# Antibody Fv designs against Alpha-Rep4

The target was Alpha-Rep4 from Methanothrix: MKIGWSETVLAMSLGLIGDPRAVDPLIEALNDENEWVRLNAAKALGEINDPRTIKPLVEAMDDNNVDVREAVREALEKLGAD

The starting Fv, numbered sequentially along each chain, was: VH: QVQLQHSGGGLEQPGGSLRISCAASGFTFSKGAMSWVRQAPGKGLQWVSTIKKDGSETHYADSVRGRFTVSRDTSKNMVYLQMNSLRVEDTALYYCVKSIGEYLFWGQGTLVTVSS VL: DIQMTQSPATLSVSPGETVTLSCRASQSVSNKLAWYRHKAGQAPMILVSGASYLDSGAPARFSGSGYGTEFTLTITSLQSEDFAVYYCLQNSGGLLTFGQGTKVEVK

Structure prediction before any mutation:
């Protein structure tokens, strides 16, 4: 499913406050062609304590951008901290 | 992808000692939880031990407390289970488990047999 | 500590049937509950996380529901690979608690 720019920014904002409604659009944003979008999607997903985020984030560890990979690693660490 | 590679295992006598280990690859959580879960023949899954953070926090099931020690080497992404004072009931397939909440990543397990 | 109780202990059913497995927690775990299928000789396979979120690798015939202390797993149209043991799991600070398991076996 493809989402627009406005929906992406809203999803990032909702994710940063931990709102689980942002989970699906943020998972889609992990596949955006823009690395800034992928990076911020990963950060926002790390703030949502929702198990749906885990597998997509693990897959994103293979991102070609080093900053995205680091953001993904930090998100997974937050989710695994219990 | 997350991969958990077991090593160690084998046959010991009651009262003996054995160390099993697990190497994580694919991603590293130096502060993430790693657990040991076992299944004895004909029994269900039983949590054994968890190590958290850099190794400063450990937890044990009552049945192994005082006999087993979990440890880790975060620089090598290794987790170890030192099993002392082994009993026949410790015979089981031992799984290394990486947990993120209730989502678990499982190794293939290593068999520990305790028999006279 | 949180205790997880599964029922029934054993289900004897035929292929193609629909079954429902139950899991009760001794205190609320909100939606933080997973269901695993465990076939002999294999590592457990996750089916459901967050009480109701089907894992992307799990067959669509599985569904979960529940919140708090009461949870169910439903399997529609049982297949041969579904004759296995099913576990519910919660994680409290690294203390993993499995239910005792429900064995689903062919009648």
């Amino acid at each position: 499913m493809k989402i627009g720019w406005s929906e992406t920014v809203l999803a990032m904002s909702l994710g940063l406050i931990g709102d689980p409604r942002a989970v699906d659009p943020l998972i889609e944003a992990l596949n955006d062609e823009n690395e800034w979008v992928r990076l911020n999607a990963a950060k926002a997903l790390g703030e949502i304590n929702d198990p749906r985020t885990i597998k997509p984030l693990v897959e994103a560890m293979d991102d070609n951008n080093v900053d995205v990979r680091e953001a993904v690693r930090e998100a997974l660490e937050k989710l695994g901290a219990d | 992808q997350v991969q958990l590679q077991h090593s160690g295992g084998g046959l010991e006598q009651p009262g003996g000692s054995l160390r099993i280990s697990c190497a994580a690859s694919g991603f590293t959580f130096s502060k993430g939880a790693m657990s040991w879960v076992r299944q004895a023949p004909g029994k269900g899954l039983q949590w054994v031990s968890t190590i958290k953070k850099d190794g400063s926090e450990t937890h044990y099931a009552d049945s192994v407390r005082g006999r087993f020690t979990v440890s880790r080497d975060t620089s090598k992404n290794m987790v170890y289970l030192q099993m002392n004072s082994l009993r026949v009931e410790d015979t089981a397939l031992y799984y290394c488990v990486k947990s993120i909440g209730e989502y678990l990543f499982w190794g293939q397990g290593t068999l520990v047999t305790v028999s006279s | 500590d949180i205790q997880m109780t599964q029922s029934p202990a054993t289900l004897s059913v035929s292929p193609g049937e629909t079954v429902t497995l139950s899991c009760r927690a001794s205190q609320s775990v909100s939606n933080k509950l997973a269901w695993y299928r465990h076939k002999a000789g294999q590592a457990p396979m996750i089916l459901v996380s967050g009480a109701s979120y089907l894992d992307s690798g799990a067959p669509a015939r599985f569904s979960g529901s529940g919140y708090g202390t009461e949870f169910t797993l439903t399997i529609t149209s049982l297949q041969s690979e579904d004759f296995a043991v099913y576990y519910c799991l919660q994680n409290s600070g690294g203390l993993l608690t499995f239910g005792q398991g429900t064995k689903v076996e062919v009648k």

All structures and changes in binding described here were computed predictions, and none was measured in the laboratory.

## Heavy-chain Glu102→Leu

The first candidate replaced Glu102 in CDR-H3, which lay against target Pro51. The edit was predicted to weaken binding, and the starting design remained the running best. The variant could not be placed reliably, so its contacts offered no explanation.

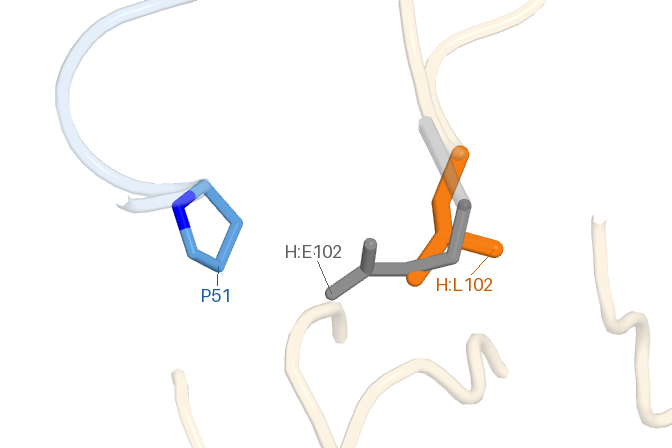
Heavy-chain Glu102→Leu beside target Pro51, with the old side chain gray, the new one orange and the target's residues blue. Dashes in these pictures mark polar contacts in a single prediction; some don't hold up in repeat predictions, and the text doesn't count them.

## Light-chain Lys32→Arg, Tyr53→Ile and Asp55→Asn

Lys32 in CDR-L1 hydrogen-bonded to target Asn49. In CDR-L2, Tyr53 rested on target Arg52 and Asp55 formed a salt bridge with target Lys55. Changing all three was expected to reduce affinity sharply, and the candidate was dropped. Its pose was uncertain. Losing the aromatic ring or the negative charge may have mattered, but the edits could not be separated.

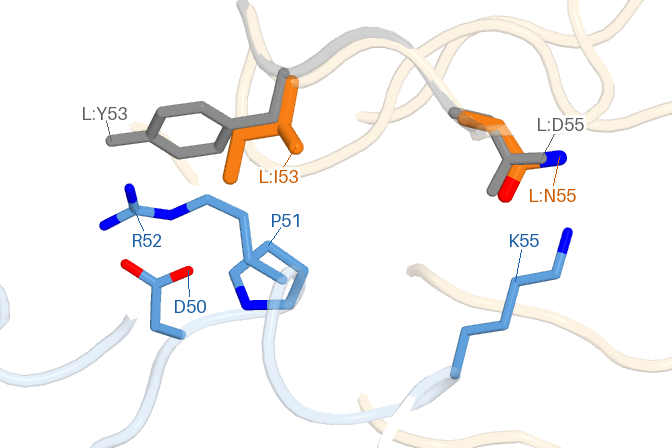
Light-chain Tyr53→Ile and Asp55→Asn, with the variant laid onto the earlier design's pose near target Asp50, Pro51, Arg52 and Lys55.

## Heavy-chain Tyr103→Ala

Tyr103 in CDR-H3 packed against Ile54 on a target helix. Trimming it to alanine was computed to be highly unfavorable, and tyrosine was retained. No dependable pose emerged, though a methyl group probably could not replace the ring as cover for the hydrophobic isoleucine.

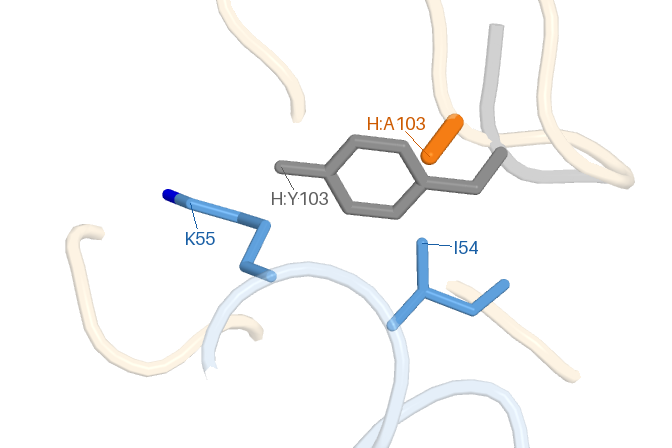
Heavy-chain Tyr103→Ala near target Ile54 and Lys55.

## Heavy-chain Thr28→Ser and Gly101→Leu, light-chain Tyr53→Trp

Heavy-chain Thr28 in CDR-H1 only grazed target Arg73, and Gly101 in CDR-H3 made no lasting contact. Light-chain Tyr53 lay on target Arg52. Together the edits were predicted to strengthen binding, and this candidate became the running best.

Ser28 hydrogen-bonded to target Glu77. Leu101 covered target Asn49, Asp50, Pro51 and Ile54, where a loop enters a helix, while Trp53 spread across target Asp50, Pro51 and Arg52. The larger side chains plausibly buried more surface around the proline, although no edit could be credited individually.

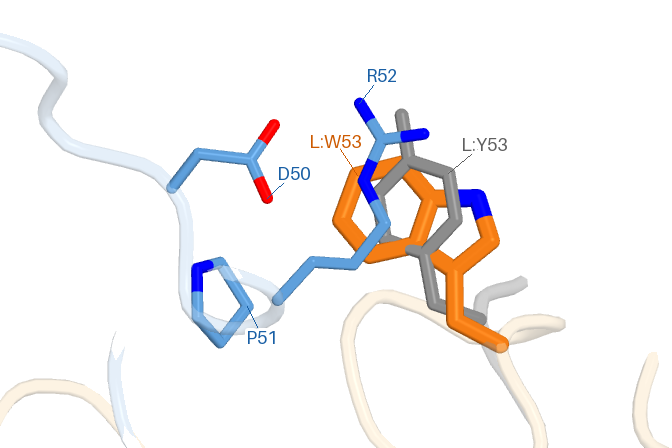
Light-chain Tyr53→Trp with target Asp50, Pro51 and Arg52.

## Heavy-chain Lys31→Arg

Lys31 in CDR-H1 brushed target Gly80 and Ala81. With arginine there, predicted binding was essentially unchanged, and the edit was not adopted. Arg31 did form a salt bridge with target Glu77. An exposed ion pair may only repay the cost of displacing water, which could explain the lack of gain.

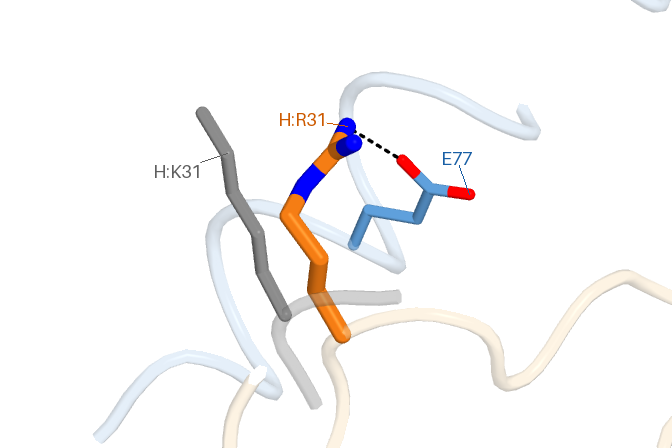
Heavy-chain Lys31→Arg beside target Glu77.

## Heavy-chain Leu101→Met and Phe105→Met, light-chain Asp55→Tyr

Heavy-chain Leu101 covered the target's Pro51 region, and Phe105 in CDR-H3 lay on target Ile54 and Val58. Light-chain Asp55 paired with target Lys55. The combined edits were predicted to diminish binding and were discarded.

Met101 no longer reached target Asp50, and Met105 made only glancing contact with target Val58. Tyr55 packed against target Lys55 and hydrogen-bonded to the backbone of target Pro51, while heavy-chain Ile100 gained contact with target Leu76. These additions apparently did not offset the thinner packing and missing salt bridge.

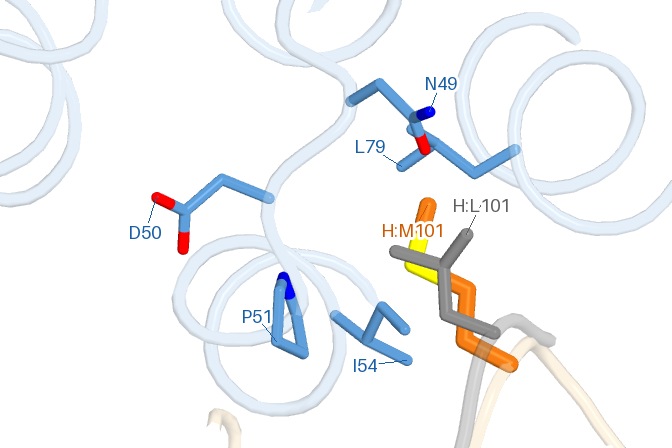
Heavy-chain Leu101→Met among target Asn49, Asp50, Pro51, Ile54 and Leu79.

## Heavy-chain Ser28→Asn and Phe105→Trp, light-chain Trp53→Asn

Heavy-chain Ser28 bonded to target Glu77, Phe105 contacted target Ile54 and Val58, and light-chain Trp53 spanned target Asp50 to Arg52. Replacing them was expected to reduce affinity, so the running best stood.

Trp105 kept the phenylalanine's partners, but Asn28 lost the hydrogen bond and Asn53 reached only target Arg52. Either loss could have contributed, since asparagine is longer than serine and lacks tryptophan's broad face.

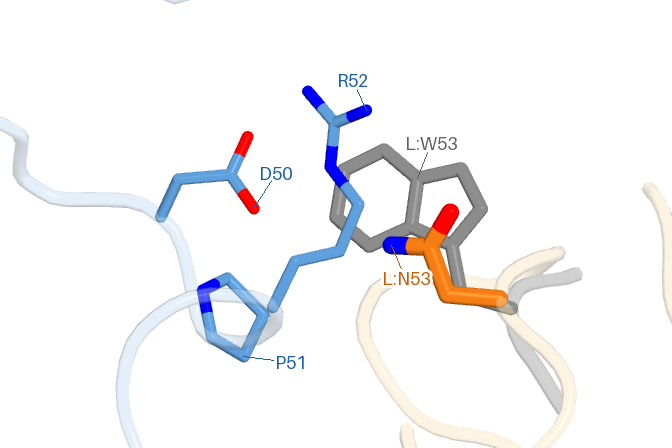
Light-chain Trp53→Asn near target Asp50, Pro51 and Arg52.

## Light-chain Asp55→Met

This candidate altered only Asp55, the salt-bridge partner of target Lys55. The edit was computed to be unfavorable and was set aside. Met55 settled against target Pro51 and Arg52, and heavy-chain Tyr103 picked up contact with the lysine, but neither supplied a countercharge. Together with the asparagine and tyrosine variants, this suggested that the position needed an acid.

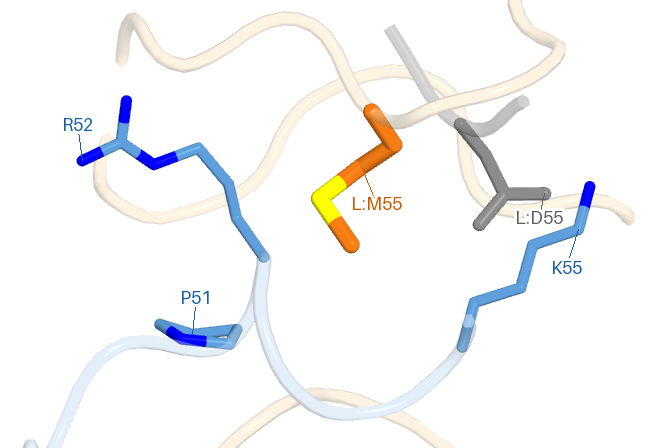
Light-chain Asp55→Met with target Pro51, Arg52 and Lys55.

## Heavy-chain Leu101→Gly and Glu102→Leu, light-chain Trp53→Tyr

Heavy-chain Leu101 and Glu102 and light-chain Trp53 all touched target Pro51. Restoring the original glycine and tyrosine while introducing Leu102 was predicted to weaken binding greatly, and the candidate was rejected. Its placement was unreliable, but withdrawing so much packing from around the proline was a plausible cause.

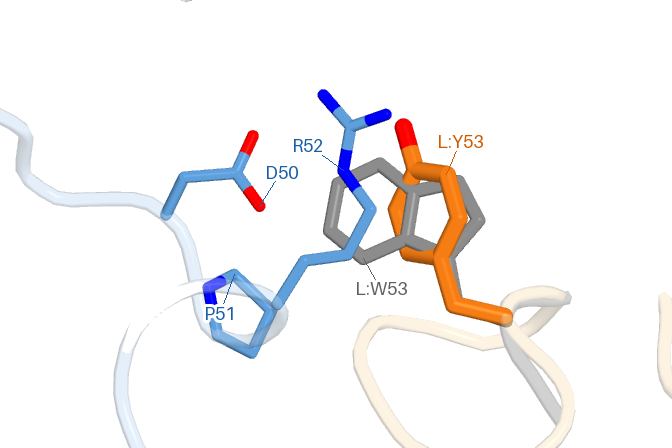
Light-chain Trp53→Tyr beside target Asp50, Pro51 and Arg52.

## Heavy-chain Phe27→Leu, Lys31→Arg and Glu102→Leu

Phe27 in CDR-H1 rested on target Met61 and Leu76, Lys31 skimmed target Gly80 and Ala81, and Glu102 lay against target Pro51. This combination was predicted to boost binding and became the running best.

Leu27 kept the phenylalanine's partners and added target Arg73 and Glu77. Arg31 formed a salt bridge with target Glu74, packed against Ala81 and made a backbone-to-backbone hydrogen bond with Asp82. Leu102 had no persistent contact. Elsewhere in the heavy chain, Val2 met target Met61, and the backbones of Ser28 and Ala33 bonded to target Glu77 and Asp82, respectively.

CDR-H1 seemed to have seated more closely along the target's last helix and tail. Neither Arg31 nor Leu102 had helped alone in earlier backgrounds, which suggested a role for Leu27 or an effect that depended on context.

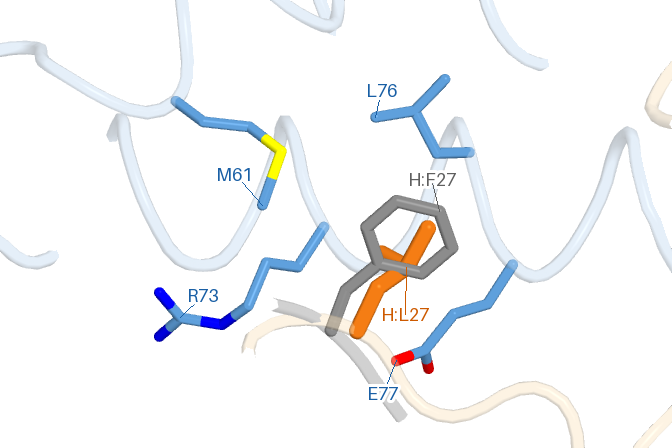
Heavy-chain Phe27→Leu among target Met61, Arg73, Leu76 and Glu77.

## Heavy-chain Leu27→Phe

Leu27, nestled among target Met61, Arg73, Leu76 and Glu77, was returned to phenylalanine. Affinity was expected to fall steeply, and leucine stayed. The ring reached only target Met61, and heavy-chain Arg31 lost its links to target Glu74, Ala81 and Asp82. This isolated reversal implied that the smaller, branched side chain let the whole loop sit closer.

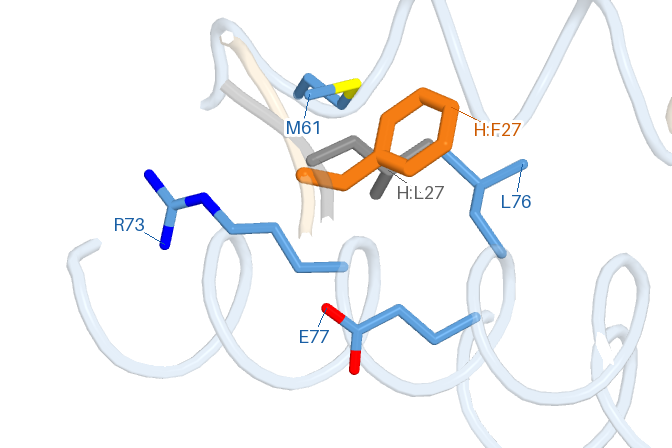
Heavy-chain Leu27→Phe near target Met61, Arg73, Leu76 and Glu77.

## Heavy-chain Arg31→Pro

Arg31 engaged target Glu74, Ala81 and Asp82. Proline in its place was computed to be strongly unfavorable and was not kept. Pro31 merely packed against target Glu77. Heavy-chain Phe29 gained target Leu76, but Leu27 lost target Arg73, Leu76 and Glu77. Proline lacks both a charge and a backbone NH, and its rigid ring probably reshaped the loop.

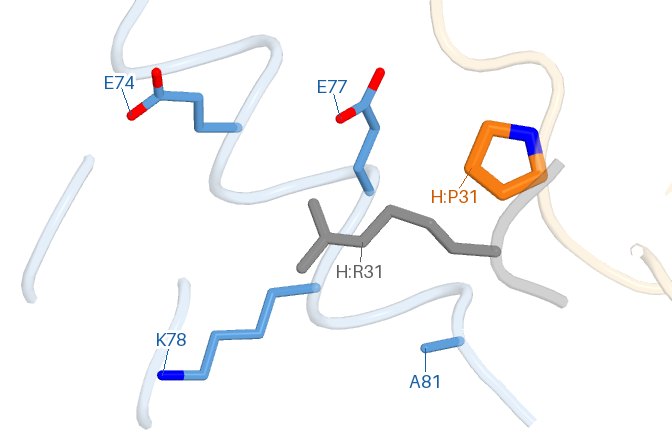
Heavy-chain Arg31→Pro with target Glu74, Glu77, Lys78 and Ala81.

## Heavy-chain Ser28→Thr

Ser28, whose backbone bonded to target Glu77, was returned to threonine. The edit was predicted to diminish binding markedly, leaving the running best in place. That bond survived, but heavy-chain Arg31 lost its salt bridge with target Glu74, and heavy-chain Lys53 in CDR-H2 lost its backbone bond to target Asp82. Threonine's branching may have shifted the loop, with effects well beyond the edited residue.

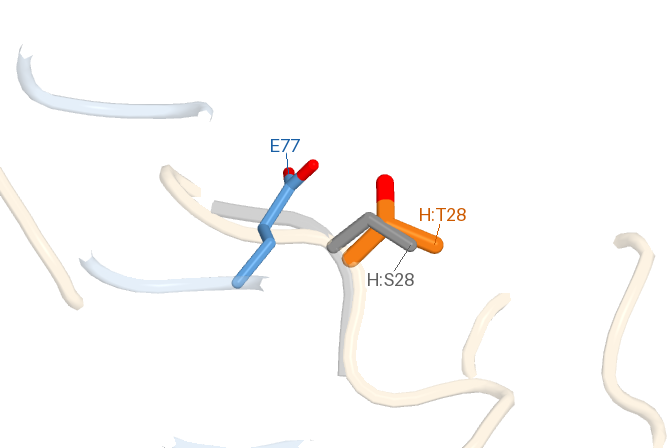
Heavy-chain Ser28→Thr beside target Glu77.

## Heavy-chain Leu27→His, Ser28→Arg and Gly32→Thr

Within CDR-H1, Leu27 lay between the target helices bearing Met61 and Leu76, Ser28 bonded to target Glu77, and Gly32 lightly touched target Gly80, Ala81 and Asp82. These edits were expected to reduce affinity substantially, and none was carried forward.

His27 and Arg28 made only marginal contacts, while Thr32 pressed on target Glu77 and Gly80. Heavy-chain Arg31 exchanged its contacts with target Glu74 and Ala81 for a backbone bond to Glu77. Heavy-chain Val2 left target Met61, although Leu101 gained target Leu79. The added bulk probably displaced the loop, but no one edit could be blamed.

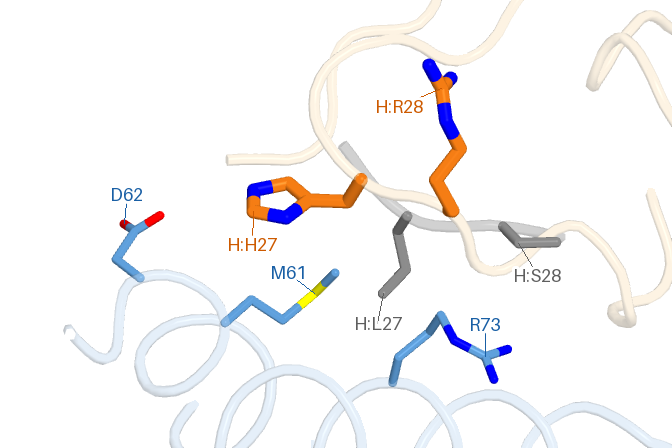
Heavy-chain Leu27→His and Ser28→Arg, with the old binder laid onto the new pose near target Met61, Asp62 and Arg73.

## Light-chain Leu33→Val

Leu33 in CDR-L1 had no stable contact with the target. Shortening it to valine was predicted to strengthen binding, and the candidate became the running best. Val33 also stayed clear of the target, so its contacts did not explain the gain.

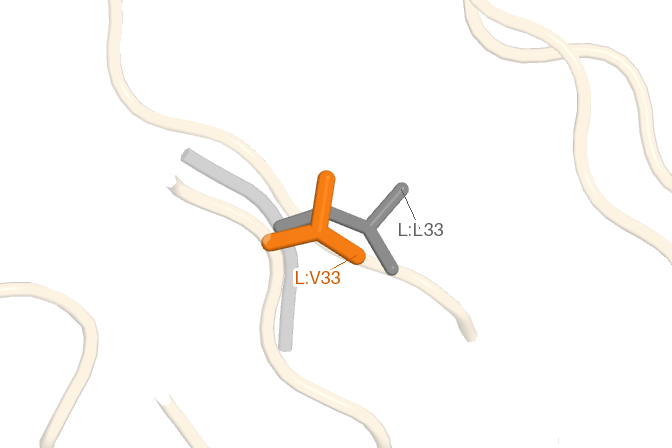
Light-chain Leu33→Val, with no target residue close enough to be drawn.

## The final design

That candidate was the best overall, with a confidently modelled interface and far stronger predicted binding than the start. It carried heavy-chain Phe27→Leu, Thr28→Ser, Lys31→Arg, Gly101→Leu and Glu102→Leu, and light-chain Leu33→Val and Tyr53→Trp.

Its sequence was: VH: QVQLQHSGGGLEQPGGSLRISCAASGLSFSRGAMSWVRQAPGKGLQWVSTIKKDGSETHYADSVRGRFTVSRDTSKNMVYLQMNSLRVEDTALYYCVKSILLYLFWGQGTLVTVSS VL: DIQMTQSPATLSVSPGETVTLSCRASQSVSNKVAWYRHKAGQAPMILVSGASWLDSGAPARFSGSGYGTEFTLTITSLQSEDFAVYYCLQNSGGLLTFGQGTKVEVK

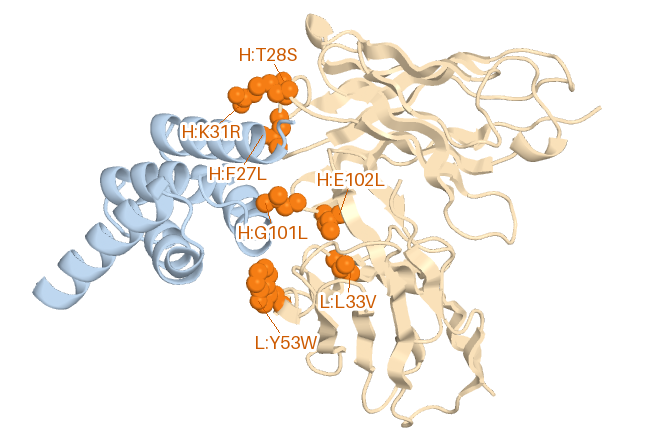
The whole final complex, with the target pale blue, the binder pale orange and side chains that differ from the start as orange spheres.

## What the predictions favored against Alpha-Rep4

Along the target's last helix and tail, the predictions favored a closely seated CDR-H1. This meant a compact aliphatic leucine at heavy-chain 27, against target Met61 and Leu76, and a small, unbranched serine at 28. Arginine at 31 suited the acidic surface, pairing with target Glu77 in the final model and Glu74 in its predecessor. Heavy-chain backbone bonds to target Glu77 and Asp82, and a bond from heavy-chain Lys98 to the Gly80 backbone, completed this side.

Around target Pro51, Ile54 and Val58, the favored designs offered broad hydrophobic cover from heavy-chain Ile100, Leu101, Tyr103 and Phe105 and light-chain Trp53. An acidic light-chain residue 55 balanced target Lys55.

The clearest things to avoid, each tested alone, were phenylalanine at heavy-chain 27, threonine at 28, proline at 31, alanine at 103 and uncharged methionine at light-chain 55. Heavy-chain Leu102 and light-chain Val33 belonged to the best design, but neither held a steady contact with the target from which to draw a rule.